# Designing a minibinder against Helicobacter pullorum Cas2

The target was the CRISPR-associated endoribonuclease Cas2 from Helicobacter pullorum.

Target sequence: MNYLITYDIKSNKKRKKVSDFLDGYGLRVNLSVYECQLTKKALKEIKTNLKKILNRKTDSIRLYRICKNCNNKSKSIGKGKEPFAPIDLNF

Starting binder sequence: GLERERRRVLRELRRGYREWEELRKRISYEDAERLYRMIKEVVMAGRRARFMLRMAEEAESERERREDLRMARENLREFKEALREFLRTLRRLQ

Every structure and binding outcome described here came from computation, and none was measured in an experiment.

## Helix 1 and the middle of helix 2

The first candidate carried E12R in binder helix 1, and its predicted affinity was about the same as the starting design's. Neither the glutamate nor the arginine made lasting contact with the target, which probably explains why reversing the charge mattered so little. The starting design remained the parent sequence.

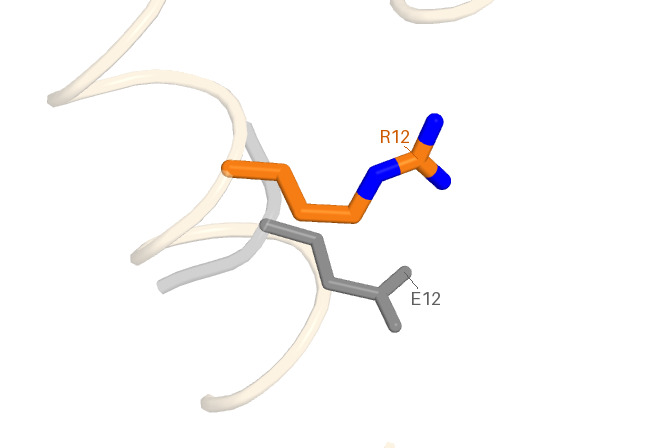
Binder swap E12R, with the old side chain in gray and the new one in orange; target residues appear in blue in the close-ups, though none was near enough to draw here. Only one of the repeated predictions is pictured each time, with dashes for its possible hydrogen bonds; a bond that most other predictions lack is treated as absent in the text.

Combining E41R and M44P in helix 2 was predicted to weaken binding, and neither swap was kept. Binder position 41 had no stable contact in either form. M44 had covered target G24, Y25 and G26, whereas proline reached only G24. The binder also shifted, so that its L13, R14 and Y17 lost touch with target F91, and its R6 and L10 met that residue instead. Proline lacks the backbone NH that a helix needs and was the likelier cause, although it was not tested alone.

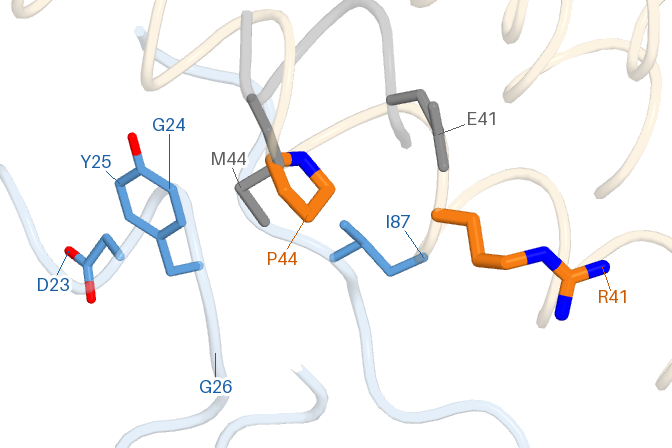
Swaps M44P and E41R, with target D23, G24, Y25, G26 and I87.

The next candidate, R47E with R48Q, was predicted to bind far worse and was discarded. In the parent sequence, R47 had hydrogen bonded to the backbone of target D23 and N90 while resting against D23 and G24. R48 had bonded to the backbone of target G24 and lain against G24 and Y25. Arginine suits such sites because it carries several hydrogen bond donors on a long arm. The candidate could not be placed reliably on the target, so the two swaps' effects could not be separated.

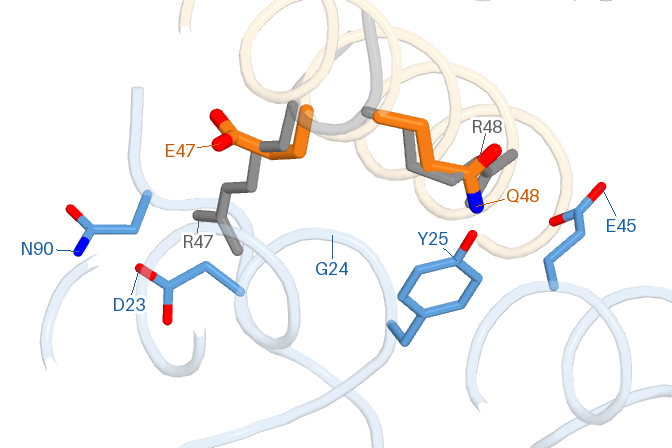
Swaps R48Q and R47E, with target D23, G24, Y25, E45 and N90.

With R48K and E78D together, predicted affinity was far lower. Besides R48's hold on target G24 and Y25, this pair disturbed E78 in helix 3, which had formed a salt bridge with target K41 while sitting near the like-charged target E45. Both swaps preserved charge but shortened the side chain. No dependable model of the complex emerged to show which mattered, and the parent sequence stood.

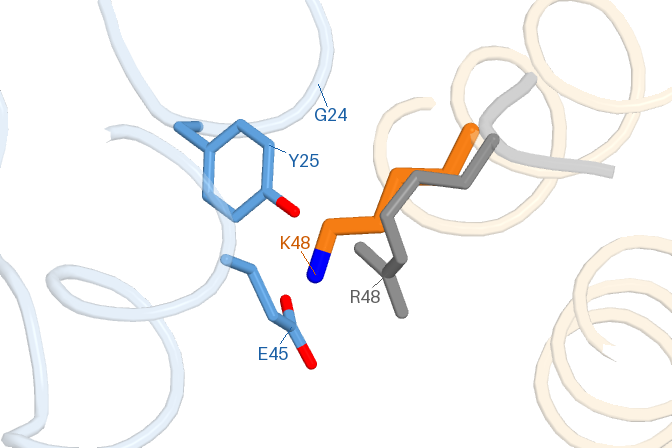
Swap R48K, with target G24, Y25 and E45.

The single swap F51H was predicted to be severely damaging. Binder F51, in helix 2, had lain across K17, D20 and F21 of a target helix. Histidine is also a ring, but a smaller and more polar one, and it presumably made a poor cover for F21 and the carbon portions of its charged neighbors. The candidate's position on the target was uncertain, and phenylalanine was retained.

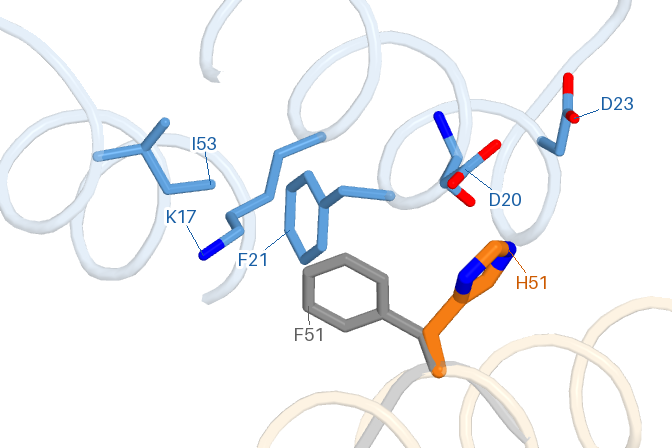
Swap F51H, laid onto the earlier design's pose, with target K17, D20, F21, D23 and I53.

A candidate bearing V43L and R48L was far inferior by the score and was not pursued. Binder V43 had nestled against L89 and F91 in the target's C-terminal tail, where a larger leucine might have crowded the fit. Leucine at binder position 48 had no side chain donor to offer the backbone of target G24. Either could have contributed, and there was no trustworthy binding geometry to decide between them.

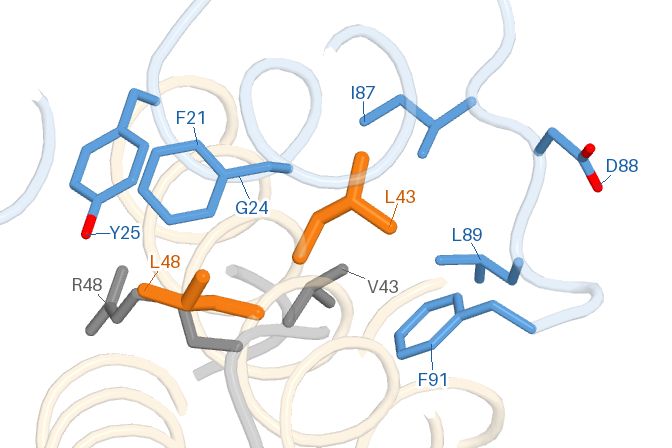
Swaps V43L and R48L, with target F21, G24, Y25, I87, D88, L89 and F91.

On its own, R48K was predicted to weaken binding greatly. This candidate also lacked a credible placement and was dropped. It showed that the lysine alone sufficed for a loss like the one seen alongside E78D. Positive charge was evidently not enough: the site formed by target G24 and Y25 seemed to need arginine's reach and its flat guanidinium group, which can donate hydrogen bonds while lying against a surface.

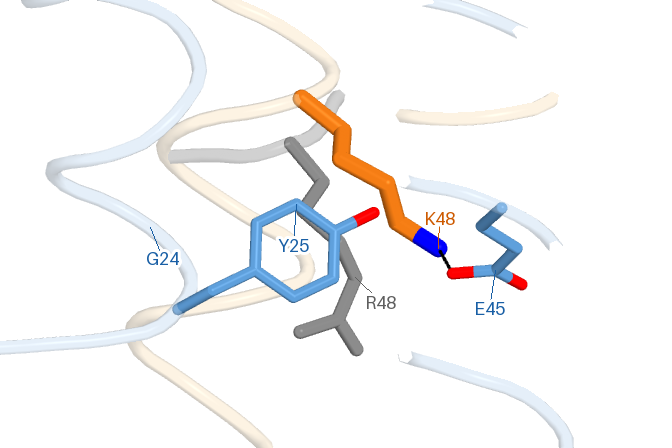
Swap R48K, with target G24, Y25 and E45.

## The target's tail and the patch around its D20

Y17W, in helix 1, was predicted to be tolerated, with no clear gain. The binder's tyrosine had touched target F91, while the bulkier tryptophan touched L89 instead. Elsewhere, binder I39 lost contact with F91 and binder R47 lost its hydrogen bond to target N90. The new hydrophobic contact may have offset those losses. The parent sequence was unchanged.

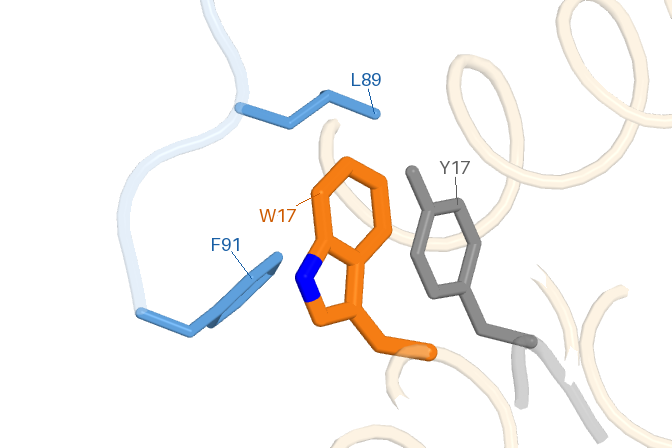
Swap Y17W, with target L89 and F91.

Predicted affinity was also essentially level after R14K. Lysine leaned on target F91 as arginine had, suggesting that the carbon chain common to both supplied what this helix 1 position needed. Nearby, binder Y17 gained contact with target L89, while binder I39 and K40 let go of F91 and L89, respectively. The swap was not adopted.

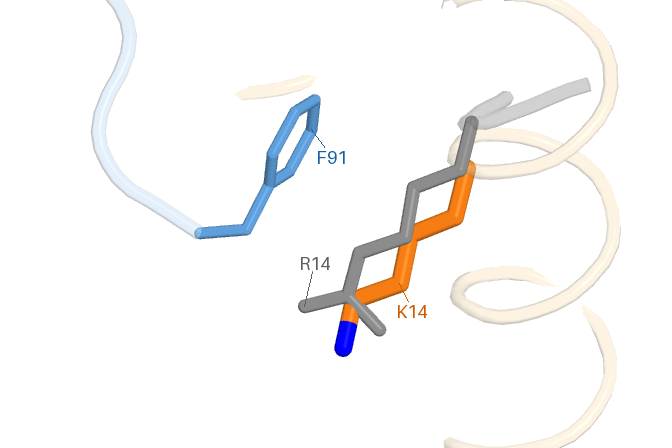
Swap R14K, with target F91.

The R54H candidate was predicted to bind about as well as the parent sequence and did not replace it. R54, in helix 2, had formed a salt bridge with target D20, and histidine made no persistent contact at all. Salt bridges at an interface's edge compete with water and often contribute little, which may have been the case here. Binder E78 also ceased to sit near target E45, possibly easing some repulsion.

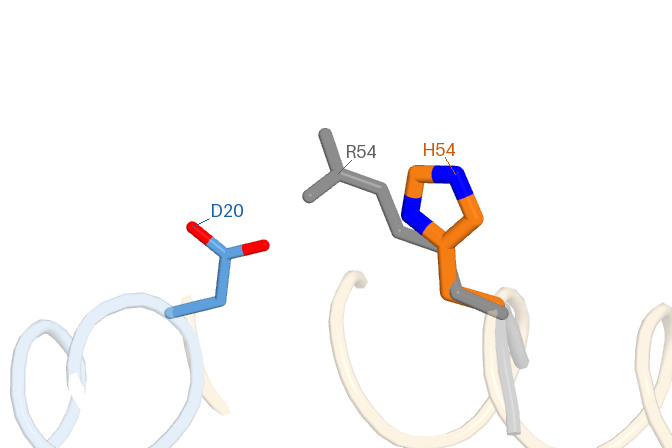
Swap R54H, with target D20.

F51L was predicted to bind worse, so F51 stayed. Leucine touched target D23 in place of the K17, D20 and F21 surface that phenylalanine had covered. Binder M52 and M55 picked up F21 and D20, but other contacts disappeared, including binder Y36's hydrogen bond to target I87 and binder M44's contact with target G24. The penalty was milder than with histidine, suggesting that hydrophobic character helped at this position and that a broad nonpolar ring helped more.

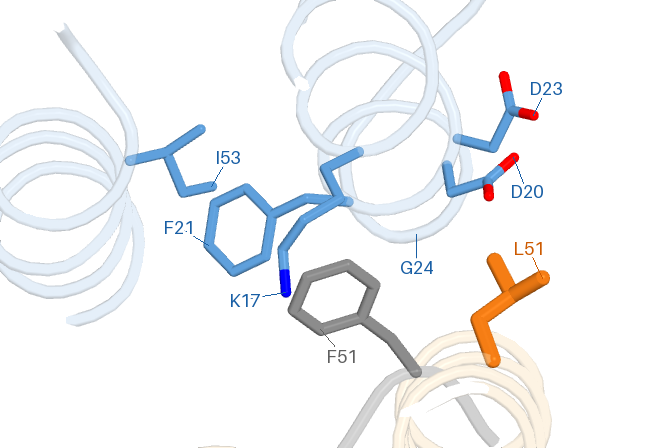
Swap F51L, with target K17, D20, F21, D23, G24 and I53.

V9A left predicted affinity about where it was and was not carried forward. This helix 1 position had no regular partner on the target as either valine or alanine, so trimming it removed nothing from the interface. Binder E78 again lost its proximity to target E45, a distant change with no evident benefit.

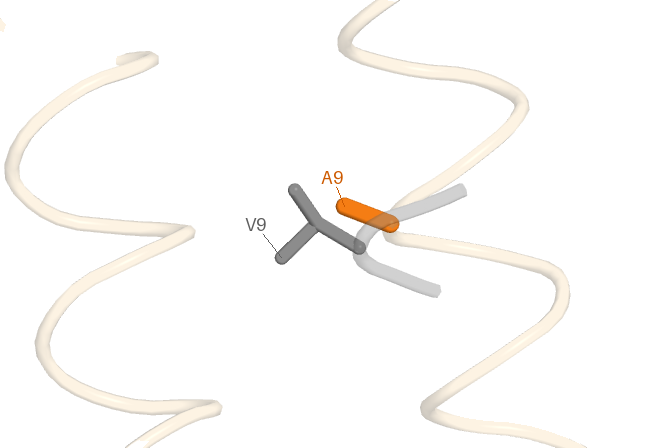
Swap V9A, with no target residue near enough to draw.

## Along helix 2 and across to helix 3

Together, M44F and M71E were predicted to be advantageous, and this candidate became the parent sequence. Phenylalanine kept methionine's contacts with target G24, Y25 and G26 and also reached I87. Glycines leave the backbone exposed, offering a shallow surface that a flat ring can cover well. In helix 3, M71 had made no consistent contact, and E71 only grazed target N49. The contacts pointed toward F44 as the source of the gain, but neither swap was tested separately.

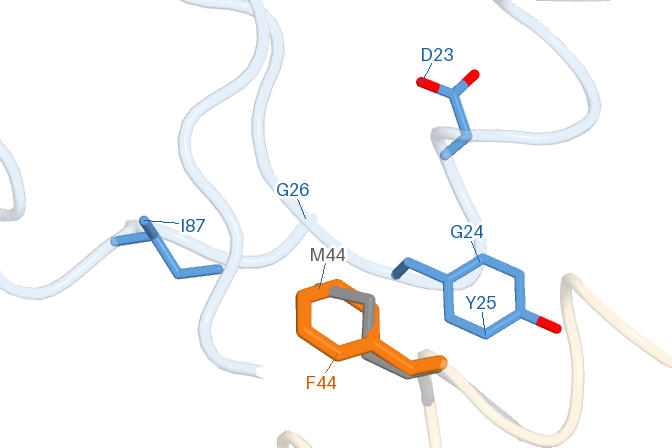
Swap M44F, with target D23, G24, Y25, G26 and I87.

Against this new parent sequence, R34M was roughly equal by the score and was left out. Although position 34 belonged to helix 2, neither arginine nor methionine engaged the target from there. Exchanging a charged side chain for a nonpolar one apparently had little to act on.

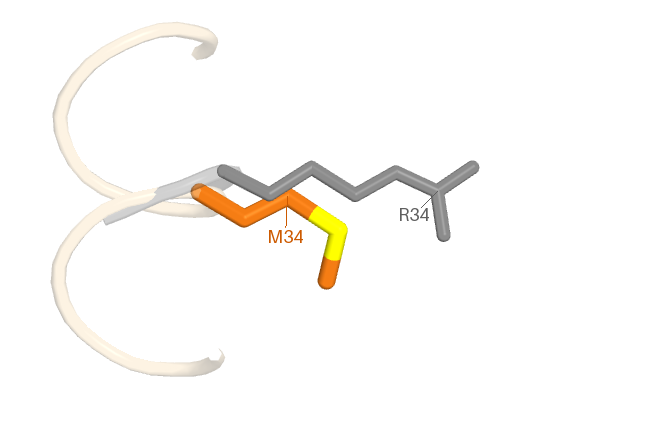
Swap R34M, with no target residue near enough to draw.

For R48Q alone, predicted affinity was much lower, and the arginine was retained. Glutamine touched target F21 and Y25 and hydrogen bonded to Y25, but the bond to the G24 backbone was gone. The binder shifted as well: its R14 and Y17 no longer lay against target F91, and its Y36 lost the bond to target I87. New bonds from binder R6 and R14 to the tail's backbone did not compensate. Considered with the lysine result, this suggested that R48 helped set the position of the whole binder.

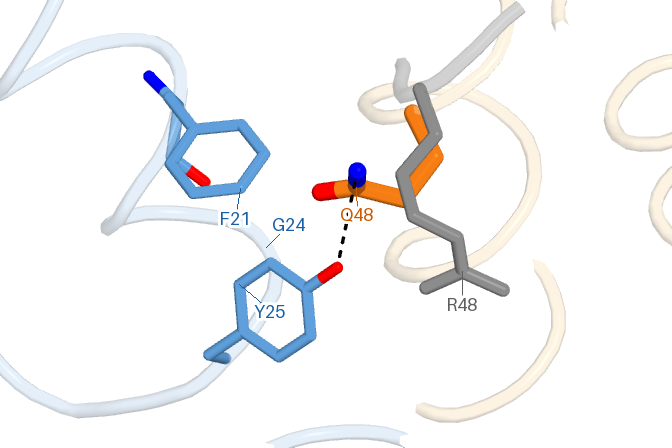
Swap R48Q, with target F21, G24 and Y25.

F51D was predicted to weaken binding sharply and was set aside. Of phenylalanine's partners on the target, K17, D20 and F21, aspartate kept only F21. It placed a small, negatively charged group on a site that had held a large nonpolar ring, in the neighborhood of target D20, which plausibly cost both burial and electrostatic compatibility. The binder slid much as it had with R48Q, making the same exchanges along the target's tail.

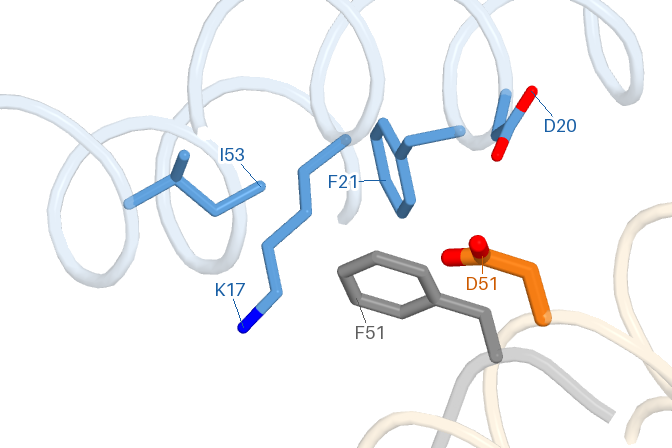
Swap F51D, with target K17, D20, F21 and I53.

The swap Y36F, early in helix 2, was predicted to be neutral. Removing the hydroxyl eliminated the hydrogen bond to the backbone of target I87, while the ring stayed against target L89. That bond therefore appeared dispensable, and its loss in earlier candidates was unlikely to explain their penalties by itself. The parent sequence kept its tyrosine.

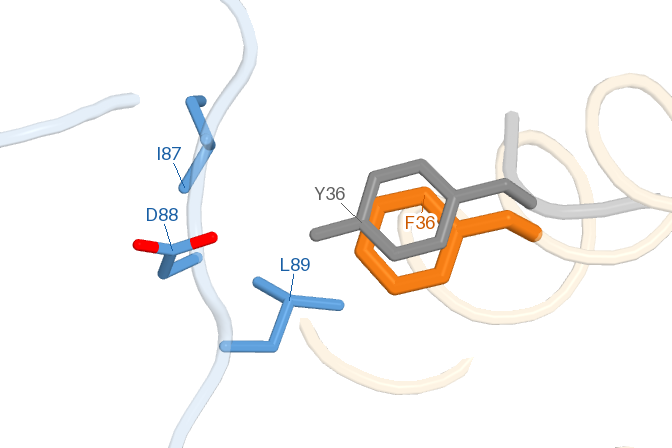
Swap Y36F, with target I87, D88 and L89.

M52F was predicted to strengthen binding, and it joined M44F and M71E in the parent sequence. Methionine at this helix 2 position had only brushed target N49, whereas phenylalanine settled against it. A broad, rigid ring can cover the flat amide of an asparagine, and it probably extended the buried surface next to binder F51. Because this swap was made alone, the gain could be assigned to it.

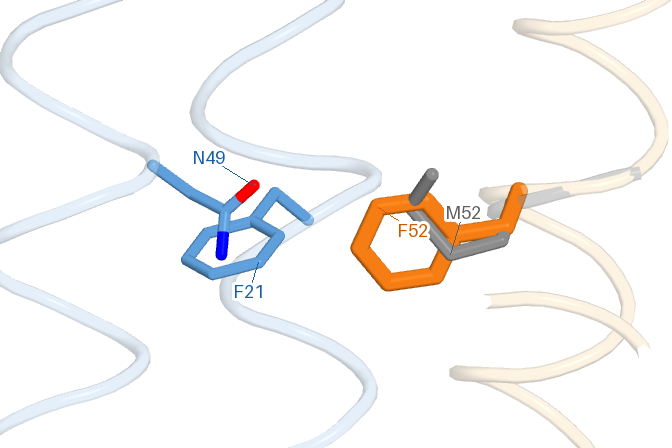
Swap M52F, with target F21 and N49.

Pairing I39Q with F44I was predicted to be highly damaging, and neither was kept. In the parent sequence, binder I39 had touched target F91, and binder F44 had spread over target G24, Y25 and G26. Glutamine brought a polar group to a hydrophobic contact, while the shorter, branched isoleucine probably could not cover what the ring had. The model gave no convincing arrangement of the complex, leaving each swap's share unknown.

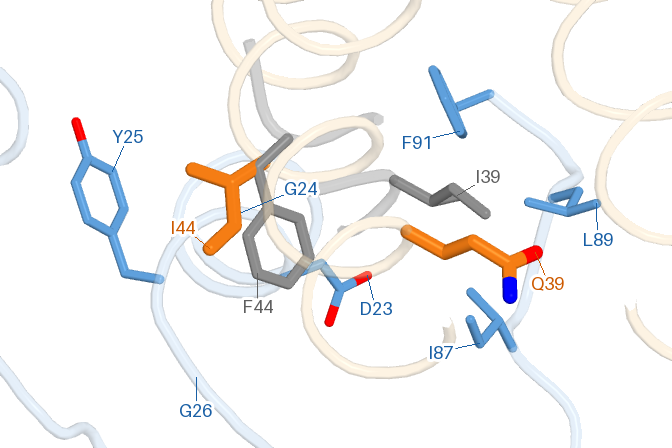
Swaps F44I and I39Q, with target D23, G24, Y25, G26, I87, L89 and F91.

## The complete interface

The best design overall carried M44F, M52F and M71E. It was predicted to bind far better than the starting design, and its interface was modelled with confidence.

Final binder sequence: GLERERRRVLRELRRGYREWEELRKRISYEDAERLYRMIKEVVFAGRRARFFLRMAEEAESERERREDLREARENLREFKEALREFLRTLRRLQ

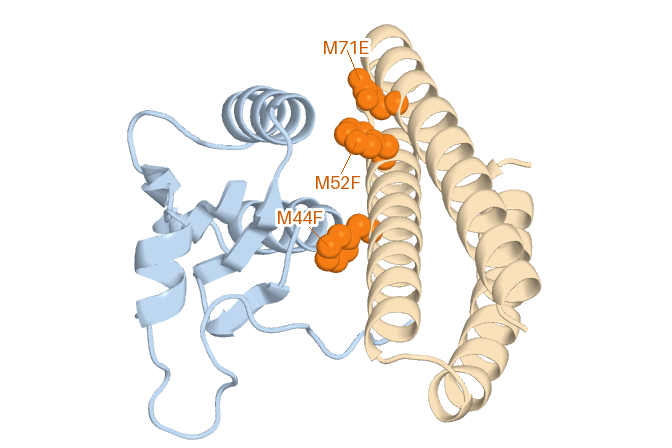
The whole final complex, with the target in pale blue, the binder in pale orange and the side chains that differ from the start as orange spheres.

The predictions favored a binder centered on helix 2, presenting arginines and aromatic rings to the target's stretch from D20 to G26. The clearest requirements were arginine at binder position 48, bonded to the G24 backbone, and phenylalanine at 51, over D20 and F21. Phenylalanine was also favored at 52, against target N49. The evidence for binder F44 over G24 to G26, and for binder R47 bridging the backbones of D23 and N90, was weaker, since both were changed only in pairs.

The target's tail, particularly L89 and F91, was held by nonpolar surfaces from binder L10, L13, R14, Y17, Y36, I39, K40 and V43. Similar side chains were tolerated at 14, 17 and 36. At the edges, binder E58 and E78 paired with target K17 and K41, though their individual worth was not established, and binder R54's salt bridge to target D20 appeared expendable.

The predictions argued against replacing binder R48, even with lysine, and against smaller or polar residues at 51. They also suggested caution with proline or isoleucine at 44, and offered no reward for the swaps at 9, 12 and 34, which lay out of contact. What they favored was keeping the central arginines in place and covering the adjacent target surface with broad aromatic side chains.